# Mutations in an antibody Fv directed at ketol-acid reductoisomerase

The target was the C-terminal knotted domain of ketol-acid reductoisomerase (NADP(+)), or KARI, from Natronomonas pharaonis.

Target sequence: TFREETETDLFGEQAVLCGGVTSLVKTGYETLVDAGYSPEMAYFECLNELKLIVDLMYEGGNSEMWDSVSDTAEYGGLTRGDRIVDDHAREKMEEVLEEVQNGTFAREWISENQAGRPSYKQLRAAEKNHDIEAVGEDLRALFAWG

Starting Fv: VH: QVQLQESGPGLVKPSETLSLTCTVSGFPVGSKKNHWVRQAPGKGLEWLGVIAMFGNTQYNTPFTSRLTISVDTSKNQFSLKLSSVTAADTAVYYCARSELTSLAHWGQGTLVTVSS VL: EIVLTQSPDFQSVTPKEKVTITCRASQSVLSFLHWYQQKPDQSPKLLIKHAKYLESGIPSRFSGSGSGTDFTLTINSLEAEDAATYYCQQTFEHPETFGQGTKLEIK

Folding the sequences together gives this model.
Amino acid sequence: TFREETETDLFGEQAVLCGGVTSLVKTGYETLVDAGYSPEMAYFECLNELKLIVDLMYEGGNSEMWDSVSDTAEYGGLTRGDRIVDDHAREKMEEVLEEVQNGTFAREWISENQAGRPSYKQLRAAEKNHDIEAVGEDLRALFAWG
Amino acid sequence: QVQLQESGPGLVKPSETLSLTCTVSGFPVGSKKNHWVRQAPGKGLEWLGVIAMFGNTQYNTPFTSRLTISVDTSKNQFSLKLSSVTAADTAVYYCARSELTSLAHWGQGTLVTVSS
Amino acid sequence: EIVLTQSPDFQSVTPKEKVTITCRASQSVLSFLHWYQQKPDQSPKLLIKHAKYLESGIPSRFSGSGSGTDFTLTINSLEAEDAATYYCQQTFEHPETFGQGTKLEIK
């Protein structure tokens, strides 16, 4: 139904796609840089290489993706994935879905618009100023030559 | 709201070990990279070294044999020890803390004079 | 080791003028170049990170540009409070290094 499509679209973009993926990427990048690794390495490993994994999942599902990576990547992924996205993450996803279903998100967004979008502007500014954006811009410009 | 404060003796005799401590307030000391930088009187800034989240250190080349940077999580501090000091080590010593790659937070600095 | 050479070493400037300070790296540092301001008897203060991104709380008259080996700090419409020594720093590789500094004085 239209309701099902609308609610699942909002949930997906908030929890998994736009919101989830960018938060995961930034957290991975930050962890590596704070541990002393180079920012360009952190960018490549946490963001640039993500496309390859998603393409494999799209072409043949999770099973074919696991078949396509090294044994080390497979074991590490299967044993560490649930430690990163665990029961706490599930609880938060349930909360996000409930807010979509019961109108809480819609009311919040309407109120935000009526106020002139002050929180939205602050969040976009913070996103724009995140270190990963500066590193990405440099690397994209470098590779555009070639 | 991160604050950094250097502490330690202002006078050290030649050939002895210069020892300084930086107390970090507002955040766990080990959650970001922490640096020591010094500035000799009338001179520019000189990076000494860094300690990262899991205790790994990197030191500027002339100091690799004399410099130790360490962390004490129970006191939320990181420290500098510079052995075999000479008059050339007289400087204002700053502790600093990274926001990813840039040095966003600095202590007030402490003057250490190496003199007989 | 990457050497950063700033130009000029010293400049006497008139308020409201445009001031340009350059930093040249001995090899490419991409955009891992940051600018600091140090007033007399004070700690350095971060102005610009990653060549061009203004730190929160820094006036918009400050701007940065460049990548690779050539970088510029610009102060549009200089104010009296901008009298200070300015340093560039690279964080592309260890050891991290600073330029020698550029001292600005107000006429």

The site was a largely helical, acidic surface formed by two stretches of the target. In the starting model, VH covered E30, V33, D34 and A35, while VL lay against A134, V135, E137 and D138. Both chains reached P39 and D131.

Binder residues carry the prefix VH or VL, and residues without one belong to the target. Numbering is sequential along each chain. All structures and outcomes here were computed, and none was measured. Each candidate was made from the best design so far, called the reference, and compared with it.

## 1. VL K52H

VL K52, in CDR-L2, formed a salt bridge with E137 and was replaced with histidine. The calculation disfavored the change, and the starting design remained the reference. The histidine could not be placed with confidence, so its contacts were unknown. Being shorter than lysine and mostly neutral, it was probably a poor partner for the glutamate.

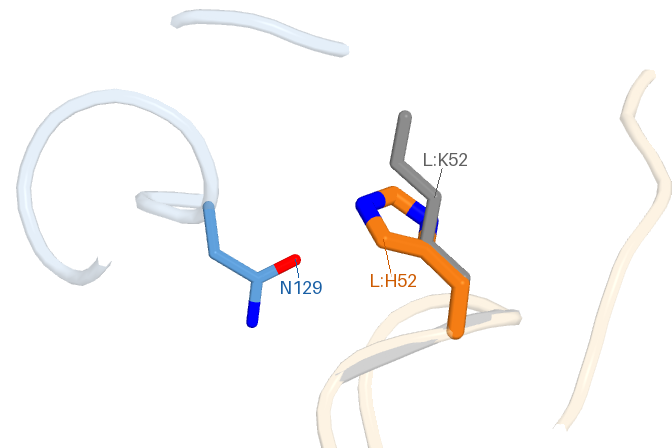
VL K52H near target N129, with the old binder laid onto the new pose, the old side chain in gray, the new one in orange and the target residue in blue. Throughout, dashed lines are the polar contacts of just the one model drawn; the description keeps to bonds found in a majority of the models.

## 2. VL F32H

Histidine was next placed in CDR-L1, where VL F32 rested against P39 and V135. This candidate was predicted to bind far more tightly and became the reference.

VL H32 kept the contact with P39, left V135, and both packed against E40 and hydrogen-bonded to it. Histidine offers a flat ring, as phenylalanine does, but its nitrogens can also engage a carboxylate. That combination likely suited a spot where a proline adjoined an acid.

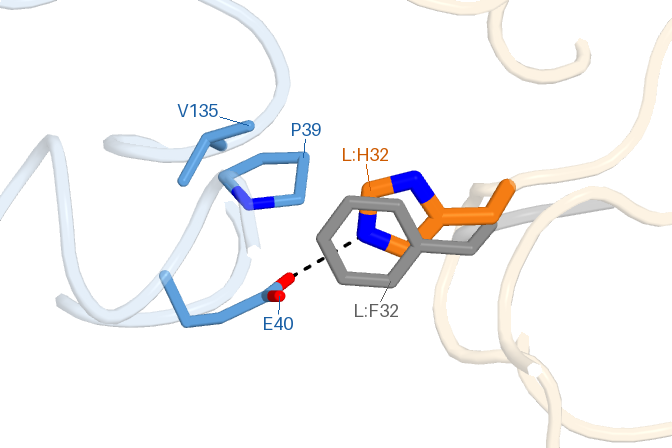
VL F32H with target P39, E40 and V135.

## 3. VH S31D

VH S31, a CDR-H1 residue that only grazed D34, was changed to aspartate. Predicted binding was essentially unchanged, and the mutation was not kept. The aspartate was just as marginal a neighbor of D34, perhaps too peripheral for the two negative charges to repel appreciably.

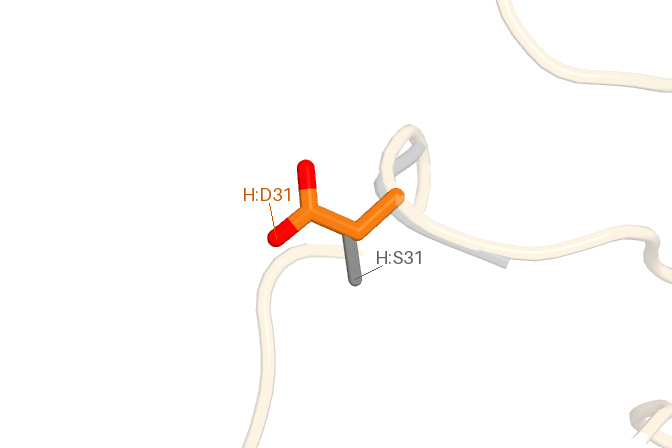
VH S31D, with no target residue close enough to be drawn.

## 4. VL S31Y

In CDR-L1, VL S31 held D138 through two hydrogen bonds, one from its backbone and one from its side chain. With tyrosine in its place, the modelled interaction got much weaker, and the serine stayed.

No reliable pose emerged for the tyrosine. A plausible explanation is that a small serine lets backbone and hydroxyl reach the same carboxylate, whereas a bulky ring carries its hydroxyl too far out and may crowd the interface.

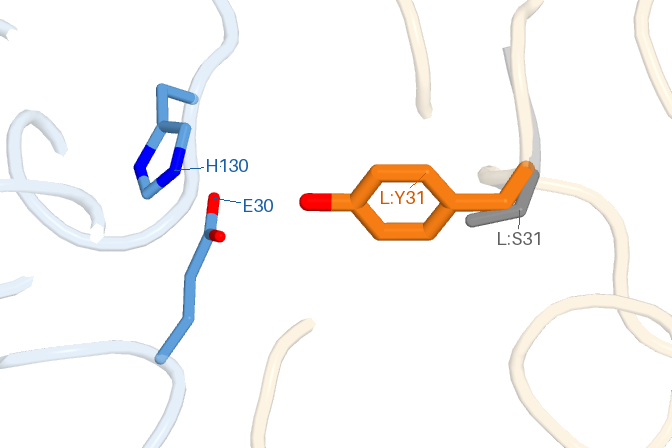
VL S31Y with target E30 and H130, the old binder superimposed on the new pose.

## 5. VH E99R

This mutation reversed the charge of VH E99, a CDR-H3 residue in only glancing contact with D131. It was predicted to weaken binding and was set aside.

The arginine hardly engaged D131 either and formed no salt bridge, although VH K32 gained packing against D34. These contacts did not explain the loss. Evidently an added positive charge was not enough in itself, even beside an acidic surface.

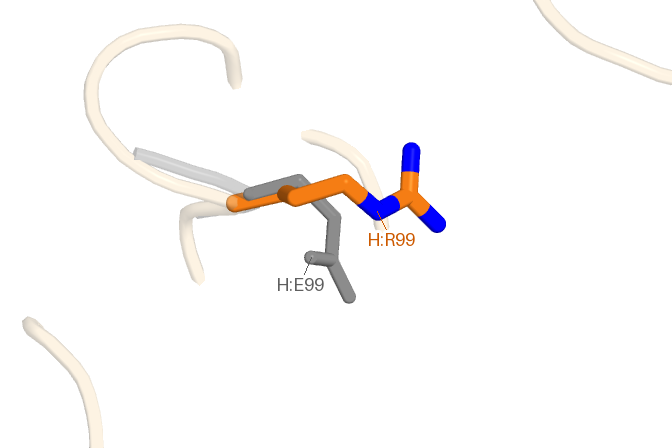
VH E99R, with no target residue within drawing distance.

## 6. VH S31K

VH S31, at the fringe of the interface beside D34, was this time replaced with lysine. Predicted binding improved, and the new reference carried VH S31K alongside VL F32H.

The lysine itself only brushed D34, but VH M53 gained a contact with T31. Longer-range attraction to the acidic surface or a small adjustment of the neighboring loops may have helped. Since aspartate here had carried no clear penalty, charge alone was an incomplete explanation.

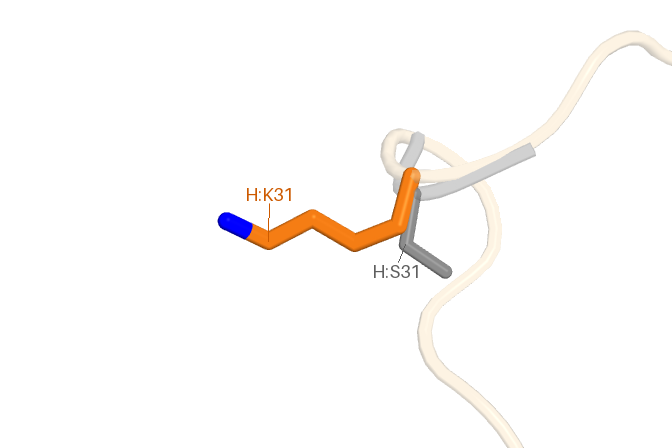
VH S31K, with no target residue near enough to appear.

## 7. VL K52Y

Tyrosine was substituted for VL K52, the salt-bridge partner of E137. The candidate was predicted to bind more weakly, so the lysine was retained.

VL Y52 hydrogen-bonded to E137, while VL Y53 lost its own hydrogen bond to that residue and the framework residue VL K49 lost one to the backbone of N129. Together with the histidine result, this suggested that a neutral donor could not stand in for a full positive charge here.

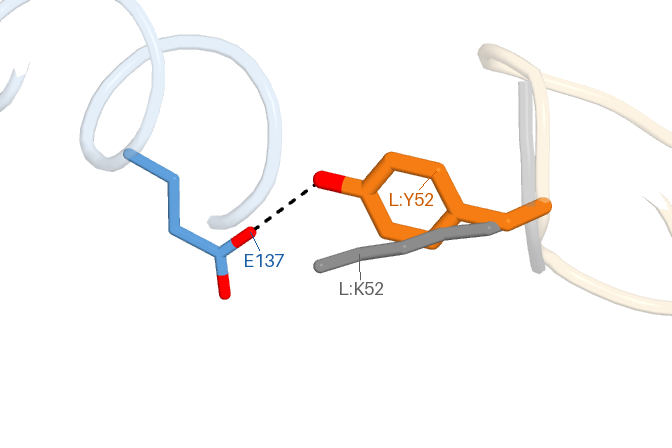
VL K52Y with target E137.

## 8. VH M53K

VH M53 in CDR-H2 lay against T31, D34 and A35 and shared a backbone-to-backbone hydrogen bond with D34. Changing it to lysine reduced predicted binding, and the reference stood.

The lysine preserved the backbone bond and the packing with D34 and A35, but no longer reached T31. The hydrogen bonds from VL K49 to N129 and from VL Y53 to E137 also disappeared. Methionine's uncharged side chain probably fitted the methyl-bearing patch of T31 and A35 better, despite the acid nearby.

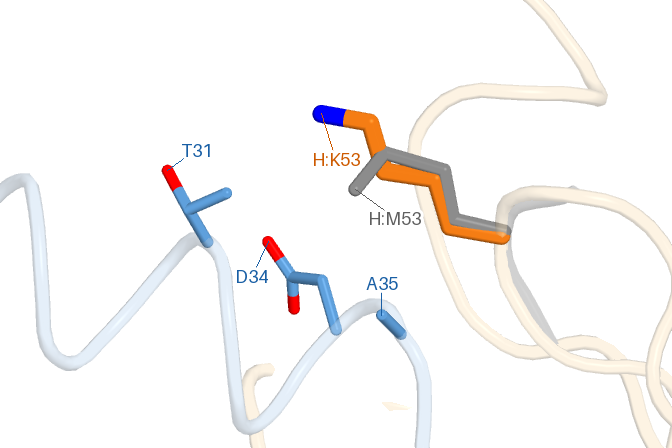
VH M53K with target T31, D34 and A35.

## 9. VH S98A

VH S98 in CDR-H3, which had no consistent contact with the target, was changed to alanine. The calculation slightly favored this candidate, and the mutation was carried into the reference. The alanine made no lasting contact either. Removing the hydroxyl may have influenced the loop's shape, but the contacts gave no reason for the small gain.

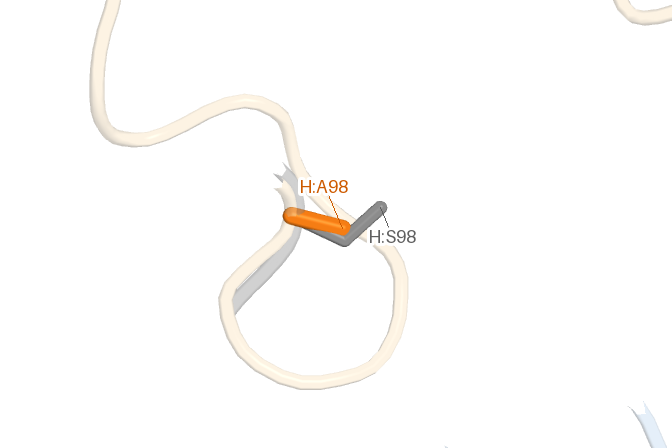
VH S98A, with no target residue close enough to show.

## 10. VL Y53R

Arginine replaced VL Y53, a CDR-L2 residue that packed against N129 and A134 and hydrogen-bonded to E137. The modelled interaction stayed about as strong, and the reference kept its tyrosine.

VL R53 formed a salt bridge with E137, hydrogen-bonded to the backbone of K128, and lay along N129, E133 and A134. The backbone of VL L54 also gained a hydrogen bond to N129. The cost of ordering and desolvating a flexible, charged side chain may have offset these additions.

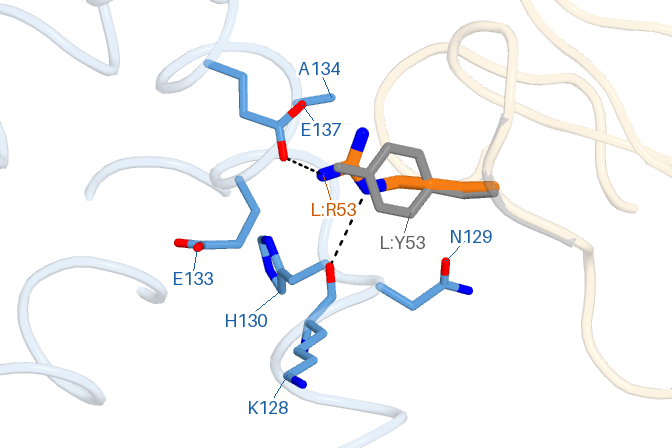
VL Y53R with target K128, N129, H130, E133, A134 and E137.

## 11. VL Y53I

The same tyrosine, with its contacts to N129, A134 and E137, was exchanged for isoleucine. Predicted binding was again about level, and the mutation was not adopted.

VL I53 touched only N129, and VL K49 lost its hydrogen bond to that residue's backbone. With richer and sparser contacts faring alike, the particular bonds made at this position appeared to contribute little overall.

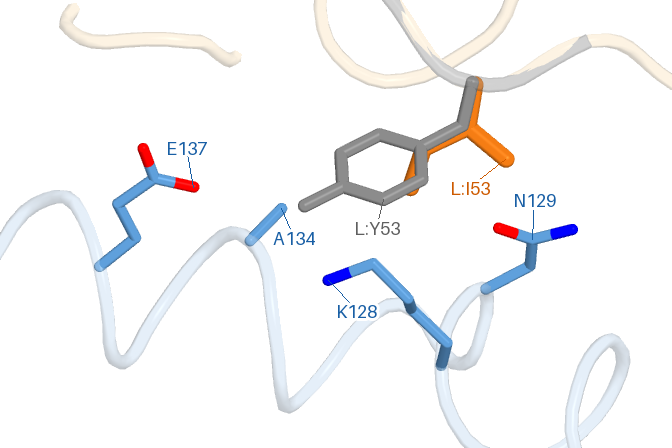
VL Y53I with target K128, N129, A134 and E137.

## 12. VH K32Y

VH K32 in CDR-H1 formed a salt bridge with D34 and was mutated to tyrosine. This was strongly disfavored by the calculation, and the lysine stayed.

The tyrosine scarcely reached D34. Contacts also fell away on both chains: VH M53 with T31, VL L30 with D138, and VL K49 with the N129 backbone. Such scattered losses suggested that the salt bridge helped to seat the whole Fv.

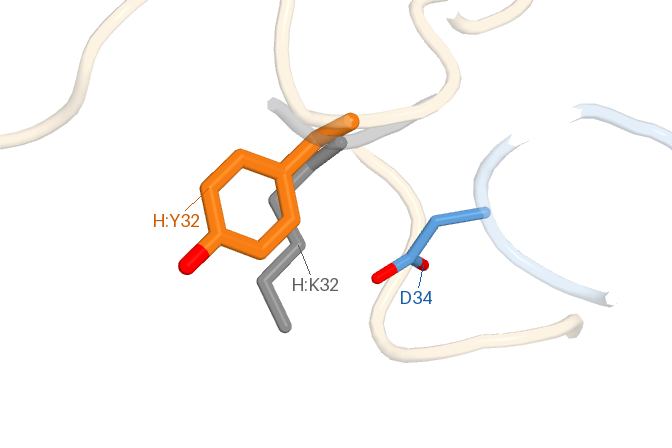
VH K32Y with target D34.

## 13. VL H50K

Lysine was tried in place of VL H50, which hydrogen-bonded to D131 and packed against D131 and A134 from CDR-L2. The modelled interaction weakened, leaving the reference as it was.

VL K50 kept the packing but made neither a hydrogen bond nor a salt bridge with D131. Its neighbor VL K49 lost both a salt bridge to D131 and the bond to N129, and VH M53 lost T31. Two adjacent lysines may have interfered with each other, where a compact histidine had allowed both positions to engage the aspartate.

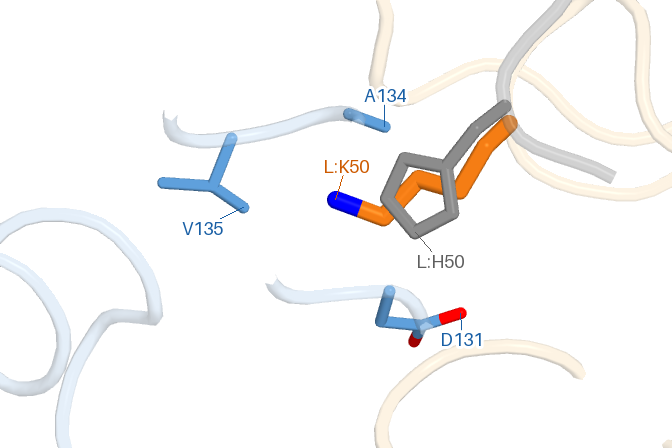
VL H50K with target D131, A134 and V135.

## 14. VL Y53E

This candidate put glutamate at VL Y53, whose side chain had contacted N129, A134 and E137. It was predicted to bind more weakly and was dropped.

VL E53 still packed against N129 but brought a negative charge close to D131, and VL K49 lost its bonds to both residues. Isoleucine had given up similar contacts without penalty, so the likelier causes were charge repulsion and the loss of the VL K49 salt bridge.

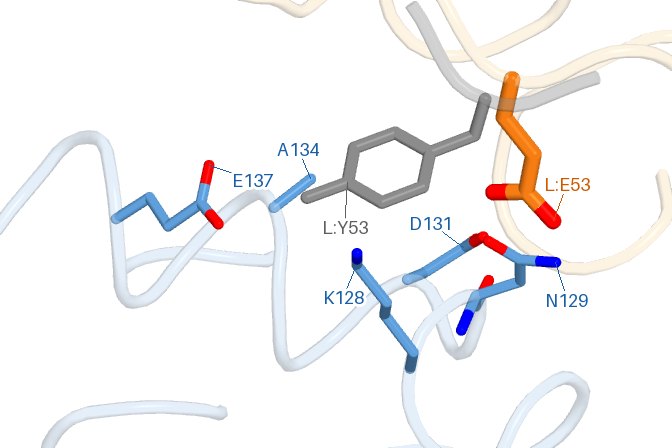
VL Y53E with target K128, N129, D131, A134 and E137.

## 15. VH K33V

VH K33, which leaned on D34 from CDR-H1, was replaced with valine. Predicted binding was reduced, and the mutation was not carried forward.

The valine still packed against D34, and the only contact lost was between VL Y53 and N129. The local contacts therefore left the result unexplained, though lysine may have supplied electrostatic attraction without a direct salt bridge.

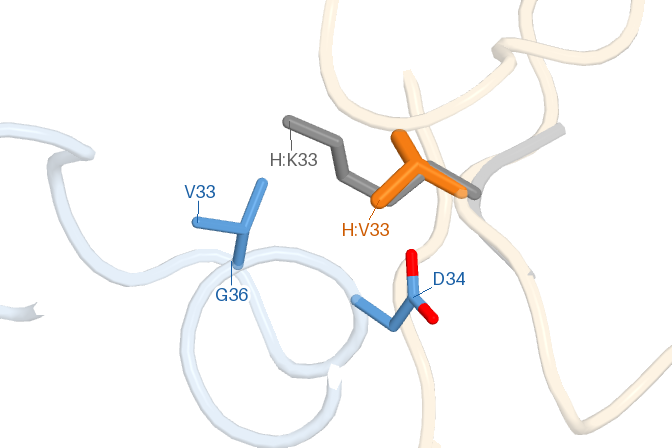
VH K33V with target V33, D34 and G36.

## The resulting design and the target's preferences

The best design was candidate 9, which combined VL F32H, VH S31K and VH S98A. It was predicted to bind far more tightly than the start, and its interface was modelled with confidence.

Final Fv: VH: QVQLQESGPGLVKPSETLSLTCTVSGFPVGKKKNHWVRQAPGKGLEWLGVIAMFGNTQYNTPFTSRLTISVDTSKNQFSLKLSSVTAADTAVYYCARAELTSLAHWGQGTLVTVSS VL: EIVLTQSPDFQSVTPKEKVTITCRASQSVLSHLHWYQQKPDQSPKLLIKHAKYLESGIPSRFSGSGSGTDFTLTINSLEAEDAATYYCQQTFEHPETFGQGTKLEIK

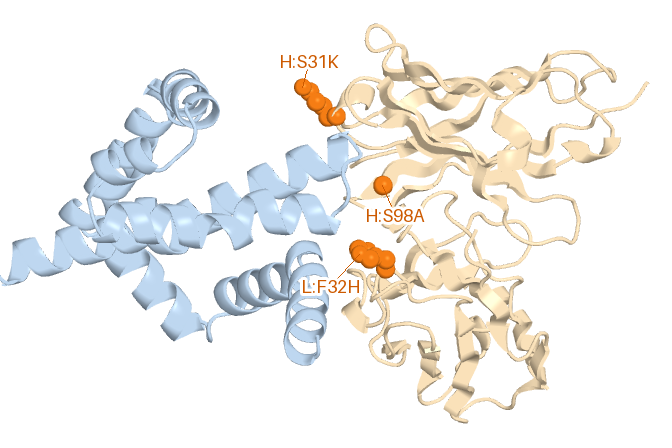
The whole final complex, with the target in pale blue, the binder in pale orange and the side chains that differ from the start as orange spheres.

The predictions favored a binder that met the target's acids with specific partners. These were lysines at VH 32 for D34 and VL 52 for E137, histidines at VL 32 for E40 and VL 50 for D131, and a small serine at VL 31 for D138. The largest effects arose at VH 32, VL 31 and VL 32. Methionine was preferred to lysine at VH 53, over T31 and A35, and lysine to valine at VH 33. VH A52, VH F54, VH L100 and VL L30 added packing, and VL K49 added polar bonds, but none of these was varied.

Away from the close contacts, the calculation favored lysine at VH 31 and, slightly, alanine at VH 98. It accepted tyrosine, arginine or isoleucine at VL 53, but argued against glutamate there, a bulky ring at VL 31, and neutral replacements for the salt-bridging lysines at VH 32 and VL 52. It also argued against adding positive charge indiscriminately: acidic as the site was, basic residues at VH 53, VH 99 and VL 50 each reduced predicted binding.